# Swapping side chains in a nanobody against a Klebsiella FimD/PapC domain

The target is a FimD/PapC C-terminal domain-containing protein from Klebsiella pneumoniae.

Target sequence: KLESLPVRANYAGNIGRRALIQLEMPGDKPVPYGSTVTIKNSANTQANIVSDEGMVYLSGLQDSGELLVLWGQRQDQRCNATYQLLPTQGSLTTSKAICR

Starting nanobody, numbered sequentially along the chain: QVKLQQSGGGLVQPGGSLRLSCAASESIPRNSLLGWYRQAPGNQRELVATIIGERSTNYADSVKGRFTISRDNAKNTVYLQMNNLEPGDTAVYYCNLIRPRRGLEYDEYWGQGTQVTVSS

Predicted complex (target, then binder):
């Protein structure tokens, strides 16, 4: 019943787009649970934690950009991903990104 | 189709606390996005808080430090703990589930709404 109501998001302090992004590494390996994600070149960043199957929610995104993903201090415990968000009518976009 | 059943609202005095609950009719995958939204009369519905898994949370600036979103996977339930309530928090609160599917598709579900009223 409520599924037909218009939904508008008012996100004080958030500038940009919001996305649910699935992060995968080469070889169909999901980015580790608990990894932290940083939006490169963002002035308003909240550290976000990767959940199951590489899923992370991010806000303050541009139409495209880069992410740094870390799950440790060694060079093999990090990766970079490029994201690209399709146009959408809703307040949330879904996307998939390869993290290498 | 997942059904979201909400409970826990009501009337409370300023400074008081309430905990909202939203129980799903089936298990919720950990990669799903759960959220709470609210809508006061005459206003647009606004995001209050979101969670993926157990620790990846986001909050609206207006509620940071006062509200906490959490989930109990064994009970398929998401909660919103609301402390130090103010009259401006008066609204109907809705829980929301976005369940990812294959590719870039997703299913979206809404609860029926729970009234929260903060007044003396």

Every structure here is a computed model, and every binding outcome is predicted from those models rather than measured.

1. The first swap is Tyr106Trp, in the binder's CDR3 loop, and predicted affinity falls. Neither version can be placed reliably on the target, so no contacts explain why the larger ring fares worse. The starting design remains the parent sequence.

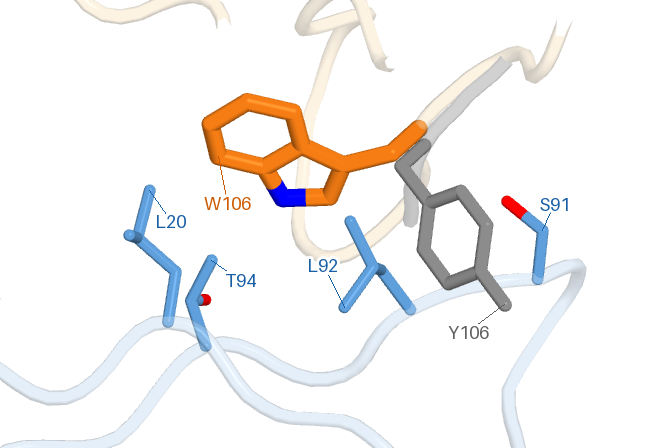
Tyr106Trp, with the old binder overlaid on the new pose, shows the old side chain in gray, the new one in orange, and target Leu20, Leu92 and Thr94 in blue. Only one of the repeated predictions is pictured each time, with dashes for its possible hydrogen bonds; a bond that most other predictions lack is treated as absent in the text.

2. Asn58Thr, in CDR2, is predicted to improve binding. The nanobody now settles into a credible position, with Thr58 against Tyr57 on a target strand. Threonine's methyl group may suit that aromatic ring, though there is no dependable earlier structure for comparison. This becomes the parent sequence.

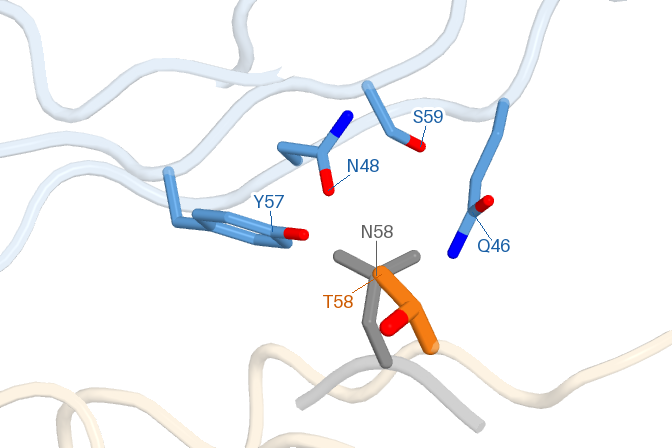
Asn58Thr beside target Gln46, Asn48, Tyr57 and Ser59.

3. With Asn31Ile in CDR1, predicted affinity falls. Isoleucine keeps asparagine's contacts with target Asp52 and Met55 and adds Glu53, while binder Ile52 reaches target Val56. However, binder Arg30 loses its backbone hydrogen bond to target Ser51, and binder Leu33 and Leu47 leave target Leu20 and Tyr11. Those losses may outweigh the gains, and the swap is dropped.

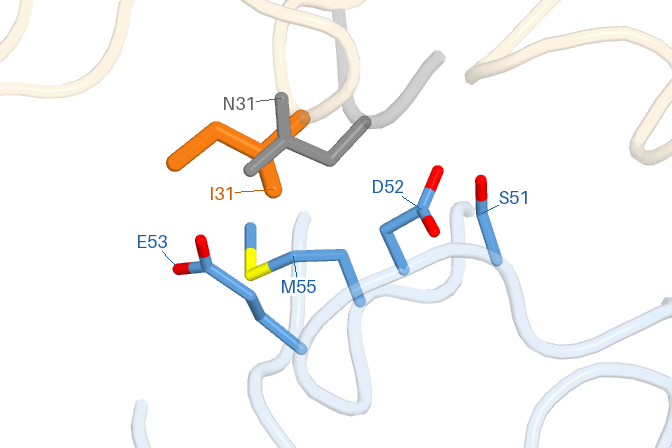
Asn31Ile near target Ser51, Asp52, Glu53 and Met55.

4. Leu33Gln, also in CDR1, is predicted to impair binding. Leucine rests on target Leu20 and Tyr57, whereas the glutamine variant has no well-defined placement. A polar amide is probably a poor substitute on this hydrophobic patch, and Leu33 stays.

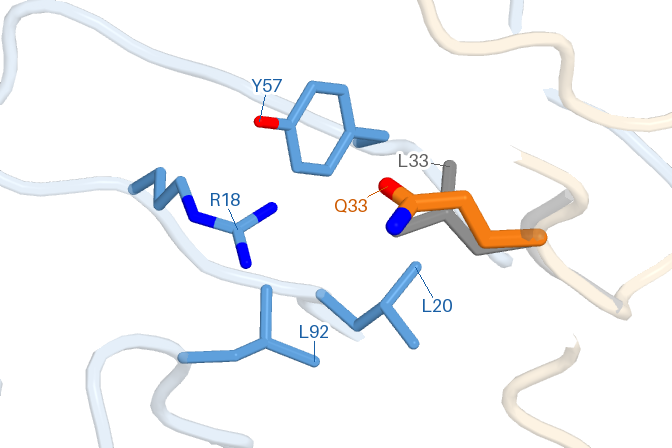
Leu33Gln overlaid on the earlier pose, with target Arg18, Leu20 and Tyr57.

5. Predicted affinity rises with Ser56Gly in CDR2. Serine lies against target Ile49 and hydrogen bonds to its backbone, while glycine only grazes that residue. The contacts alone do not explain the gain; perhaps glycine's small size or backbone freedom lets the loop sit more comfortably. Gly56 joins the parent sequence.

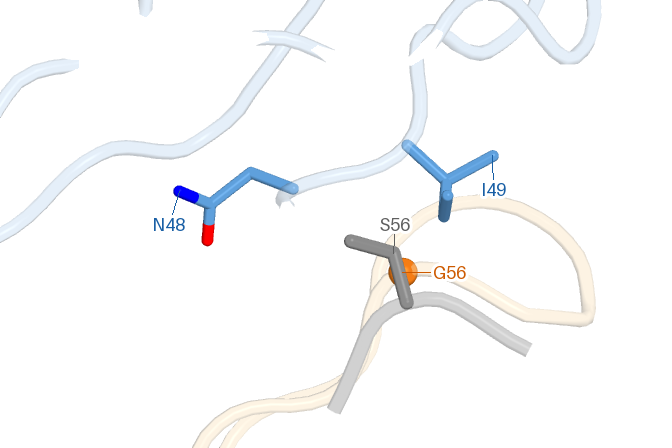
Ser56Gly next to target Asn48 and Ile49.

6. This step combines Asn31Ile/Thr57Met/Thr58Asn, and predicted affinity falls sharply. In the parent sequence, Asn31 touches target Asp52 and Met55 and hydrogen bonds to Glu53, Thr58 meets target Tyr57, and Thr57 has no consistent partner. The variant cannot be positioned reliably, so the damage cannot be traced to one swap. None is kept.

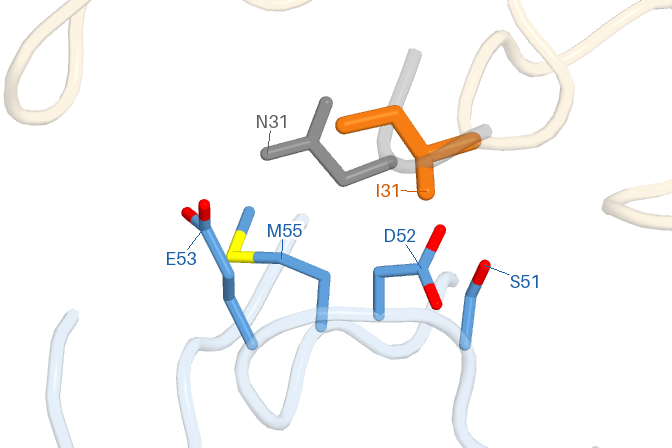
The Asn31Ile swap of this set, with target Asp52, Glu53 and Met55.

7. Glu54Asp shortens a CDR2 side chain and is predicted to improve binding. Glutamate only brushes Tyr33 in a target loop, but aspartate forms a hydrogen bond with it. The nanobody shifts, and its Arg30 bonds to the same tyrosine. Since the charge is unchanged, better geometry is the likely benefit. Asp54 is carried forward.

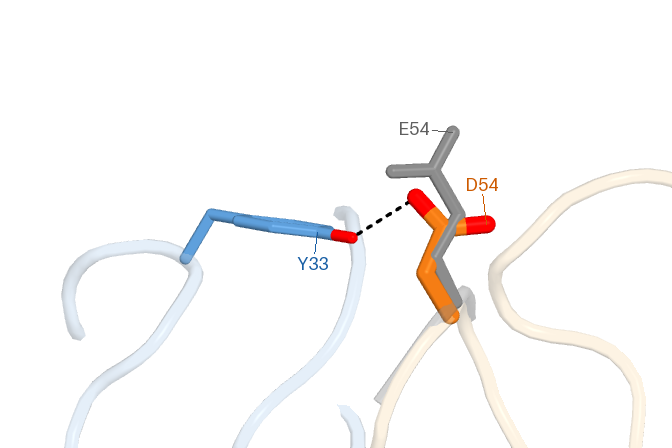
Glu54Asp alongside target Tyr33.

8. Together, Arg30Ile/Asn31Lys/Arg55Trp are predicted to impair binding severely. Binder Arg30 normally forms a salt bridge with target Asp52, a hydrogen bond to Tyr33 and a backbone bond to Ser51. Binder Asn31 meets target Asp52 and Met55, and binder Arg55 lies on target Ile49. After the swaps, no convincing complex emerges. Removing the salt bridge may contribute, but its effect is not isolated. The set is discarded.

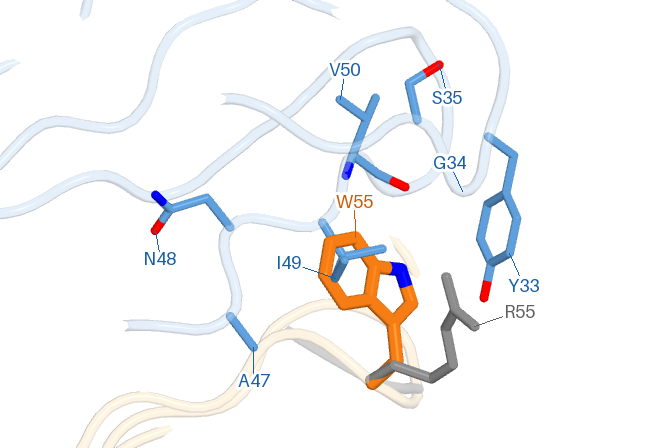
Arg55Trp overlaid on the earlier pose, near target Tyr33, Gly34 and Ile49.

9. With Asn31Ile/Ser32Asp/Thr58Asn, predicted affinity rises. Ile31 touches target Glu53 in place of Asp52 and keeps Met55, while binder position 32 has no lasting contact either way. Asn58 retains threonine's contacts with target Gln46 and Tyr57 and adds hydrogen bonds to Gln46 and Ser59. As the binder shifts, its Thr57 gains a backbone-to-backbone bond with target Ala47, and its Arg30 loses the bond to target Tyr33. The new CDR2 bonds plausibly help, and all three swaps enter the parent sequence. Ile31 fared worse alone in step 3, so it may depend on its neighbors or simply be carried along.

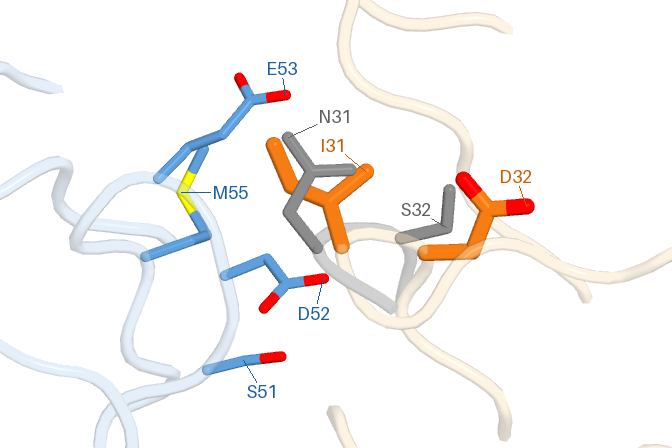
Asn31Ile/Ser32Asp with target Ser51, Asp52, Glu53 and Met55.

10. Gly56Met brings a steep fall in predicted affinity. Glycine sits just within reach of target Ala47 and Ile49, and with methionine the binder's placement becomes uncertain. Together with step 5, this suggests that the position needs minimal bulk or a flexible backbone. Glycine stays.

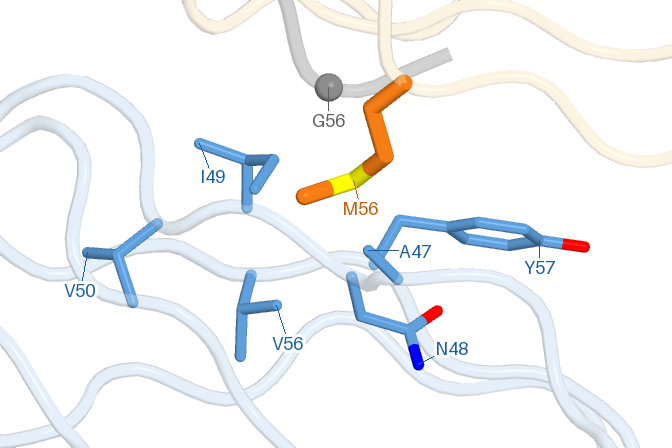
Gly56Met among target Ala47, Ile49, Val56 and Tyr57.

11. Asn58Tyr is predicted to impair binding greatly. Tyrosine still touches target Gln46 and Tyr57 and hydrogen bonds to Ser59, but the bond to Gln46 disappears. The nanobody moves, separating its Arg55 from target Ile49 and breaking its Thr57 backbone bond to target Ala47. Fitting the ring seems to displace nearby parts of CDR2, and Asn58 is retained.

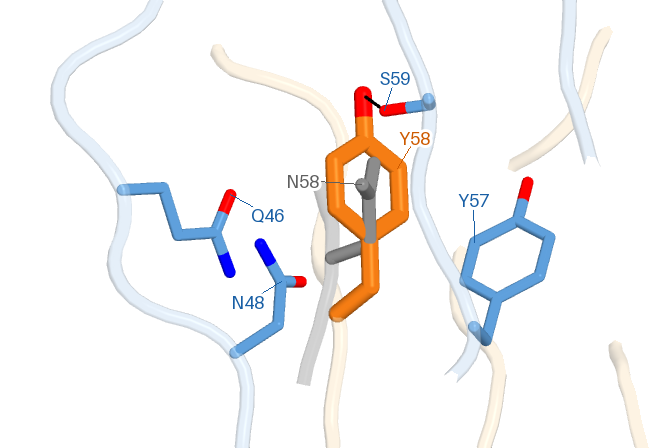
Asn58Tyr beside target Gln46, Asn48, Tyr57 and Ser59.

12. Next comes Asn58Tyr/Leu104Gln/Tyr106Trp, and predicted affinity falls far below that of the parent sequence. Binder Leu104 had rested along target Thr94, Ser95 and Lys96, with a backbone bond to Thr94, and binder Tyr106 had covered target Leu92 and Thr94. The variant has no trustworthy placement in which to follow these contacts or those of Asn58. Both aromatic swaps were unfavorable alone, so Gln104's share is unknown. All are dropped.

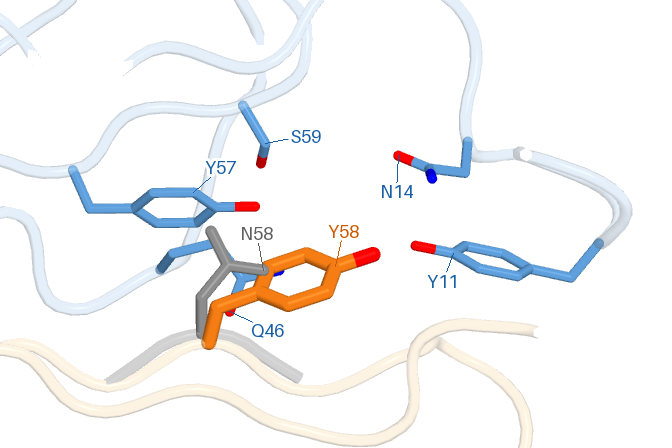
Asn58Tyr overlaid on the earlier pose, with target Gln46, Tyr57 and Ser59.

13. Predicted affinity falls heavily with Leu33Val. The shorter side chain keeps target Tyr57 but no longer reaches Leu20. In the shifted complex, binder Tyr37 gains a hydrogen bond to target Tyr57, and binder Asn58 bonds to target Ala47 and Asn48, yet CDR1 loses contacts with target Ser51, Asp52 and Glu53. Taken with step 4, this suggests that both reach and hydrophobicity matter. Leu33 remains.

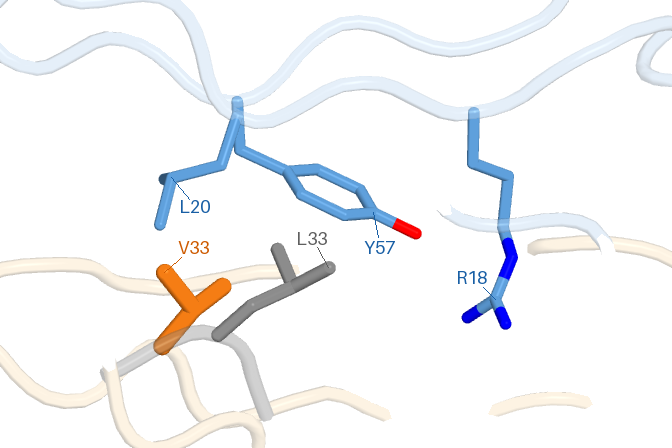
Leu33Val facing target Arg18, Leu20 and Tyr57.

14. Asn58Thr, applied to the current parent sequence, is predicted to impair binding. Threonine still touches target Gln46 and Tyr57 but lacks the hydrogen bonds to Gln46 and Ser59. Binder Ile52 picks up target Tyr57, while binder Tyr106 leaves target Thr94. The same swap helped in step 2, so asparagine's advantage probably depends on the changes made since then. Asn58 stays.

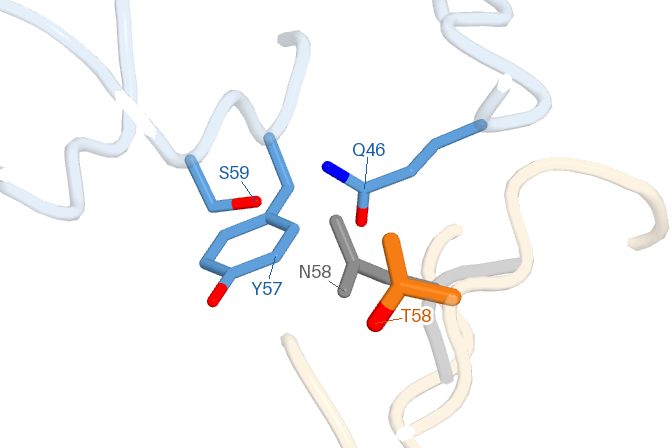
Asn58Thr with target Gln46, Tyr57 and Ser59.

15. Glu105Tyr, in CDR3, leaves predicted affinity about the same. Glutamate only skims target Thr94, and tyrosine finds no regular partner. A side chain so little involved can apparently change charge and shape at little cost. The parent sequence keeps Glu105.

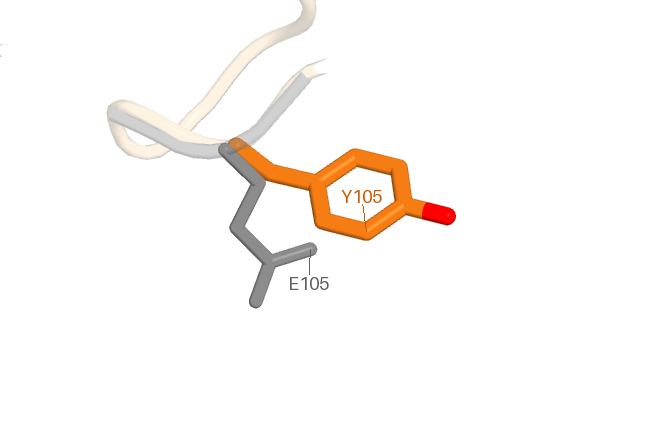
Glu105Tyr, with no target residue close enough to draw.

16. Predicted affinity is essentially unchanged by Tyr106Phe. Either ring lies on target Leu92 and Thr94, suggesting that the hydroxyl is dispensable. Binder Asp54 gains a backbone hydrogen bond to target Tyr33 without evident benefit, and the swap is not adopted.

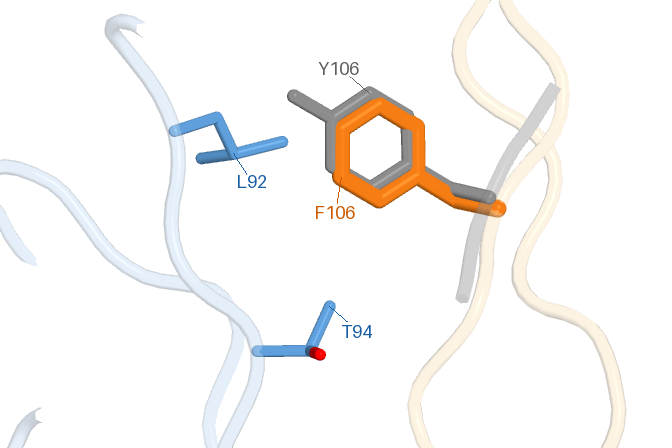
Tyr106Phe against target Leu92 and Thr94.

17. Asn58Asp is predicted to impair binding. Aspartate preserves the contact with target Tyr57 and the bond to Ser59 but lets go of Gln46, which also loses its bond to the backbone of binder Tyr59. Aspartate is about the same size as asparagine, so its charge or its lack of a side-chain hydrogen bond donor may be responsible. The amide is retained.

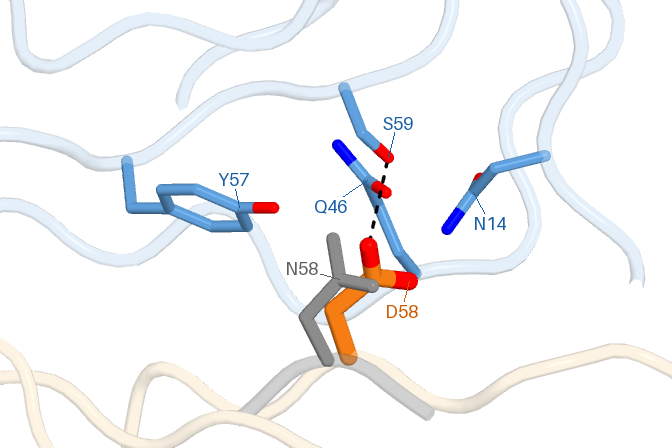
Asn58Asp near target Asn14, Gln46, Tyr57 and Ser59.

18. With Pro100Lys in CDR3, predicted affinity falls sharply. Both residues touch target Met55, and binder Ile31 even gains target Asp52. The losses lie in CDR2, where Asp54, Arg55 and Thr57 give up their respective links to target Tyr33, Ile49 and Ala47. Proline's rigidity may help seat the wider interface, and Pro100 stays.

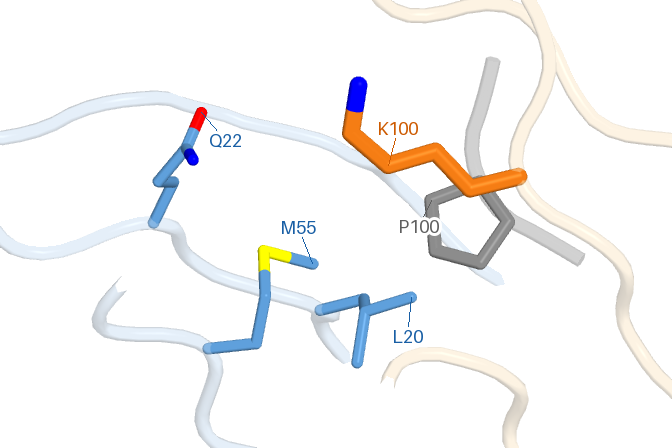
Pro100Lys beside target Leu20, Gln22 and Met55.

19. Ile52Leu, in CDR2, makes little difference to predicted affinity. Leucine keeps isoleucine's contacts with target Ser51 and Met55 and adds Leu20, Val56 and Tyr57. Either hydrophobic shape seems adequate, and touching more residues brings no clear reward. The parent sequence keeps Ile52.

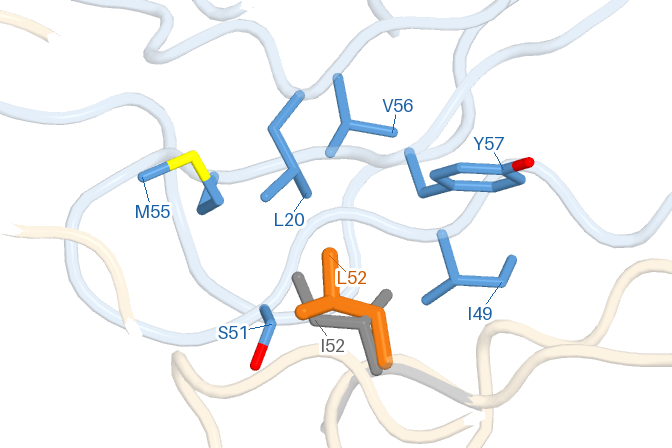
Ile52Leu among target Leu20, Ser51, Met55, Val56 and Tyr57.

The best design overall comes from step 9 and is predicted to bind far better than the start. It carries Asn31Ile/Ser32Asp/Glu54Asp/Ser56Gly, with position 58 back at its original asparagine.

Final sequence: QVKLQQSGGGLVQPGGSLRLSCAASESIPRIDLLGWYRQAPGNQRELVATIIGDRGTNYADSVKGRFTISRDNAKNTVYLQMNNLEPGDTAVYYCNLIRPRRGLEYDEYWGQGTQVTVSS

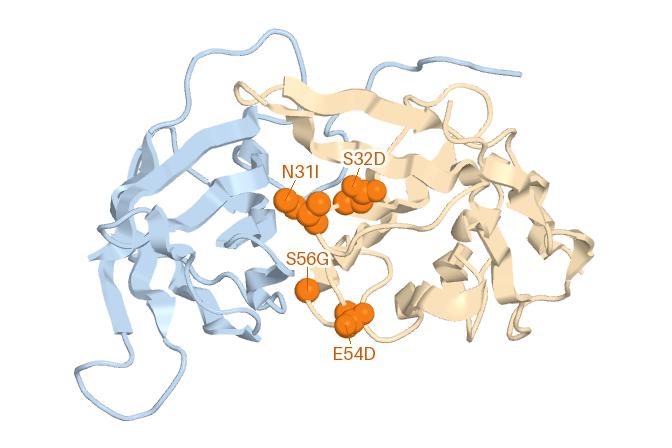
The whole final complex, with the target in pale blue, the binder in pale orange and side chains that differ from the start as orange spheres.

For this target, the predictions favor a compact CDR2 rich in hydrogen bonds. That means binder Asp54 for target Tyr33, glycine at 56, the Thr57 backbone paired with target Ala47, and, in this setting, Asn58 bonded to target Gln46 and Ser59.

They also favor hydrophobic cover for the target's strands, with binder Leu33 spanning target Leu20 and Tyr57, and Pro100 and either isoleucine or leucine at 52 meeting target Met55. Tyrosine or phenylalanine at binder position 106 suits target Leu92 and Thr94. Binder Arg30 pairs with target Asp52 and binder Leu104 lies along target Thr94 to Lys96, though neither was swapped alone. Framework contacts, such as binder Tyr37 with target Arg18 and binder Trp110 with target Val7, extend the modeled interface but were not varied.

The models disfavor bulk at binder positions 56 and 58, an acid at 58, a polar or shorter residue at 33, and lysine in place of Pro100. They reward swaps that preserve the seating of the neighboring loops more reliably than swaps that merely add a local contact.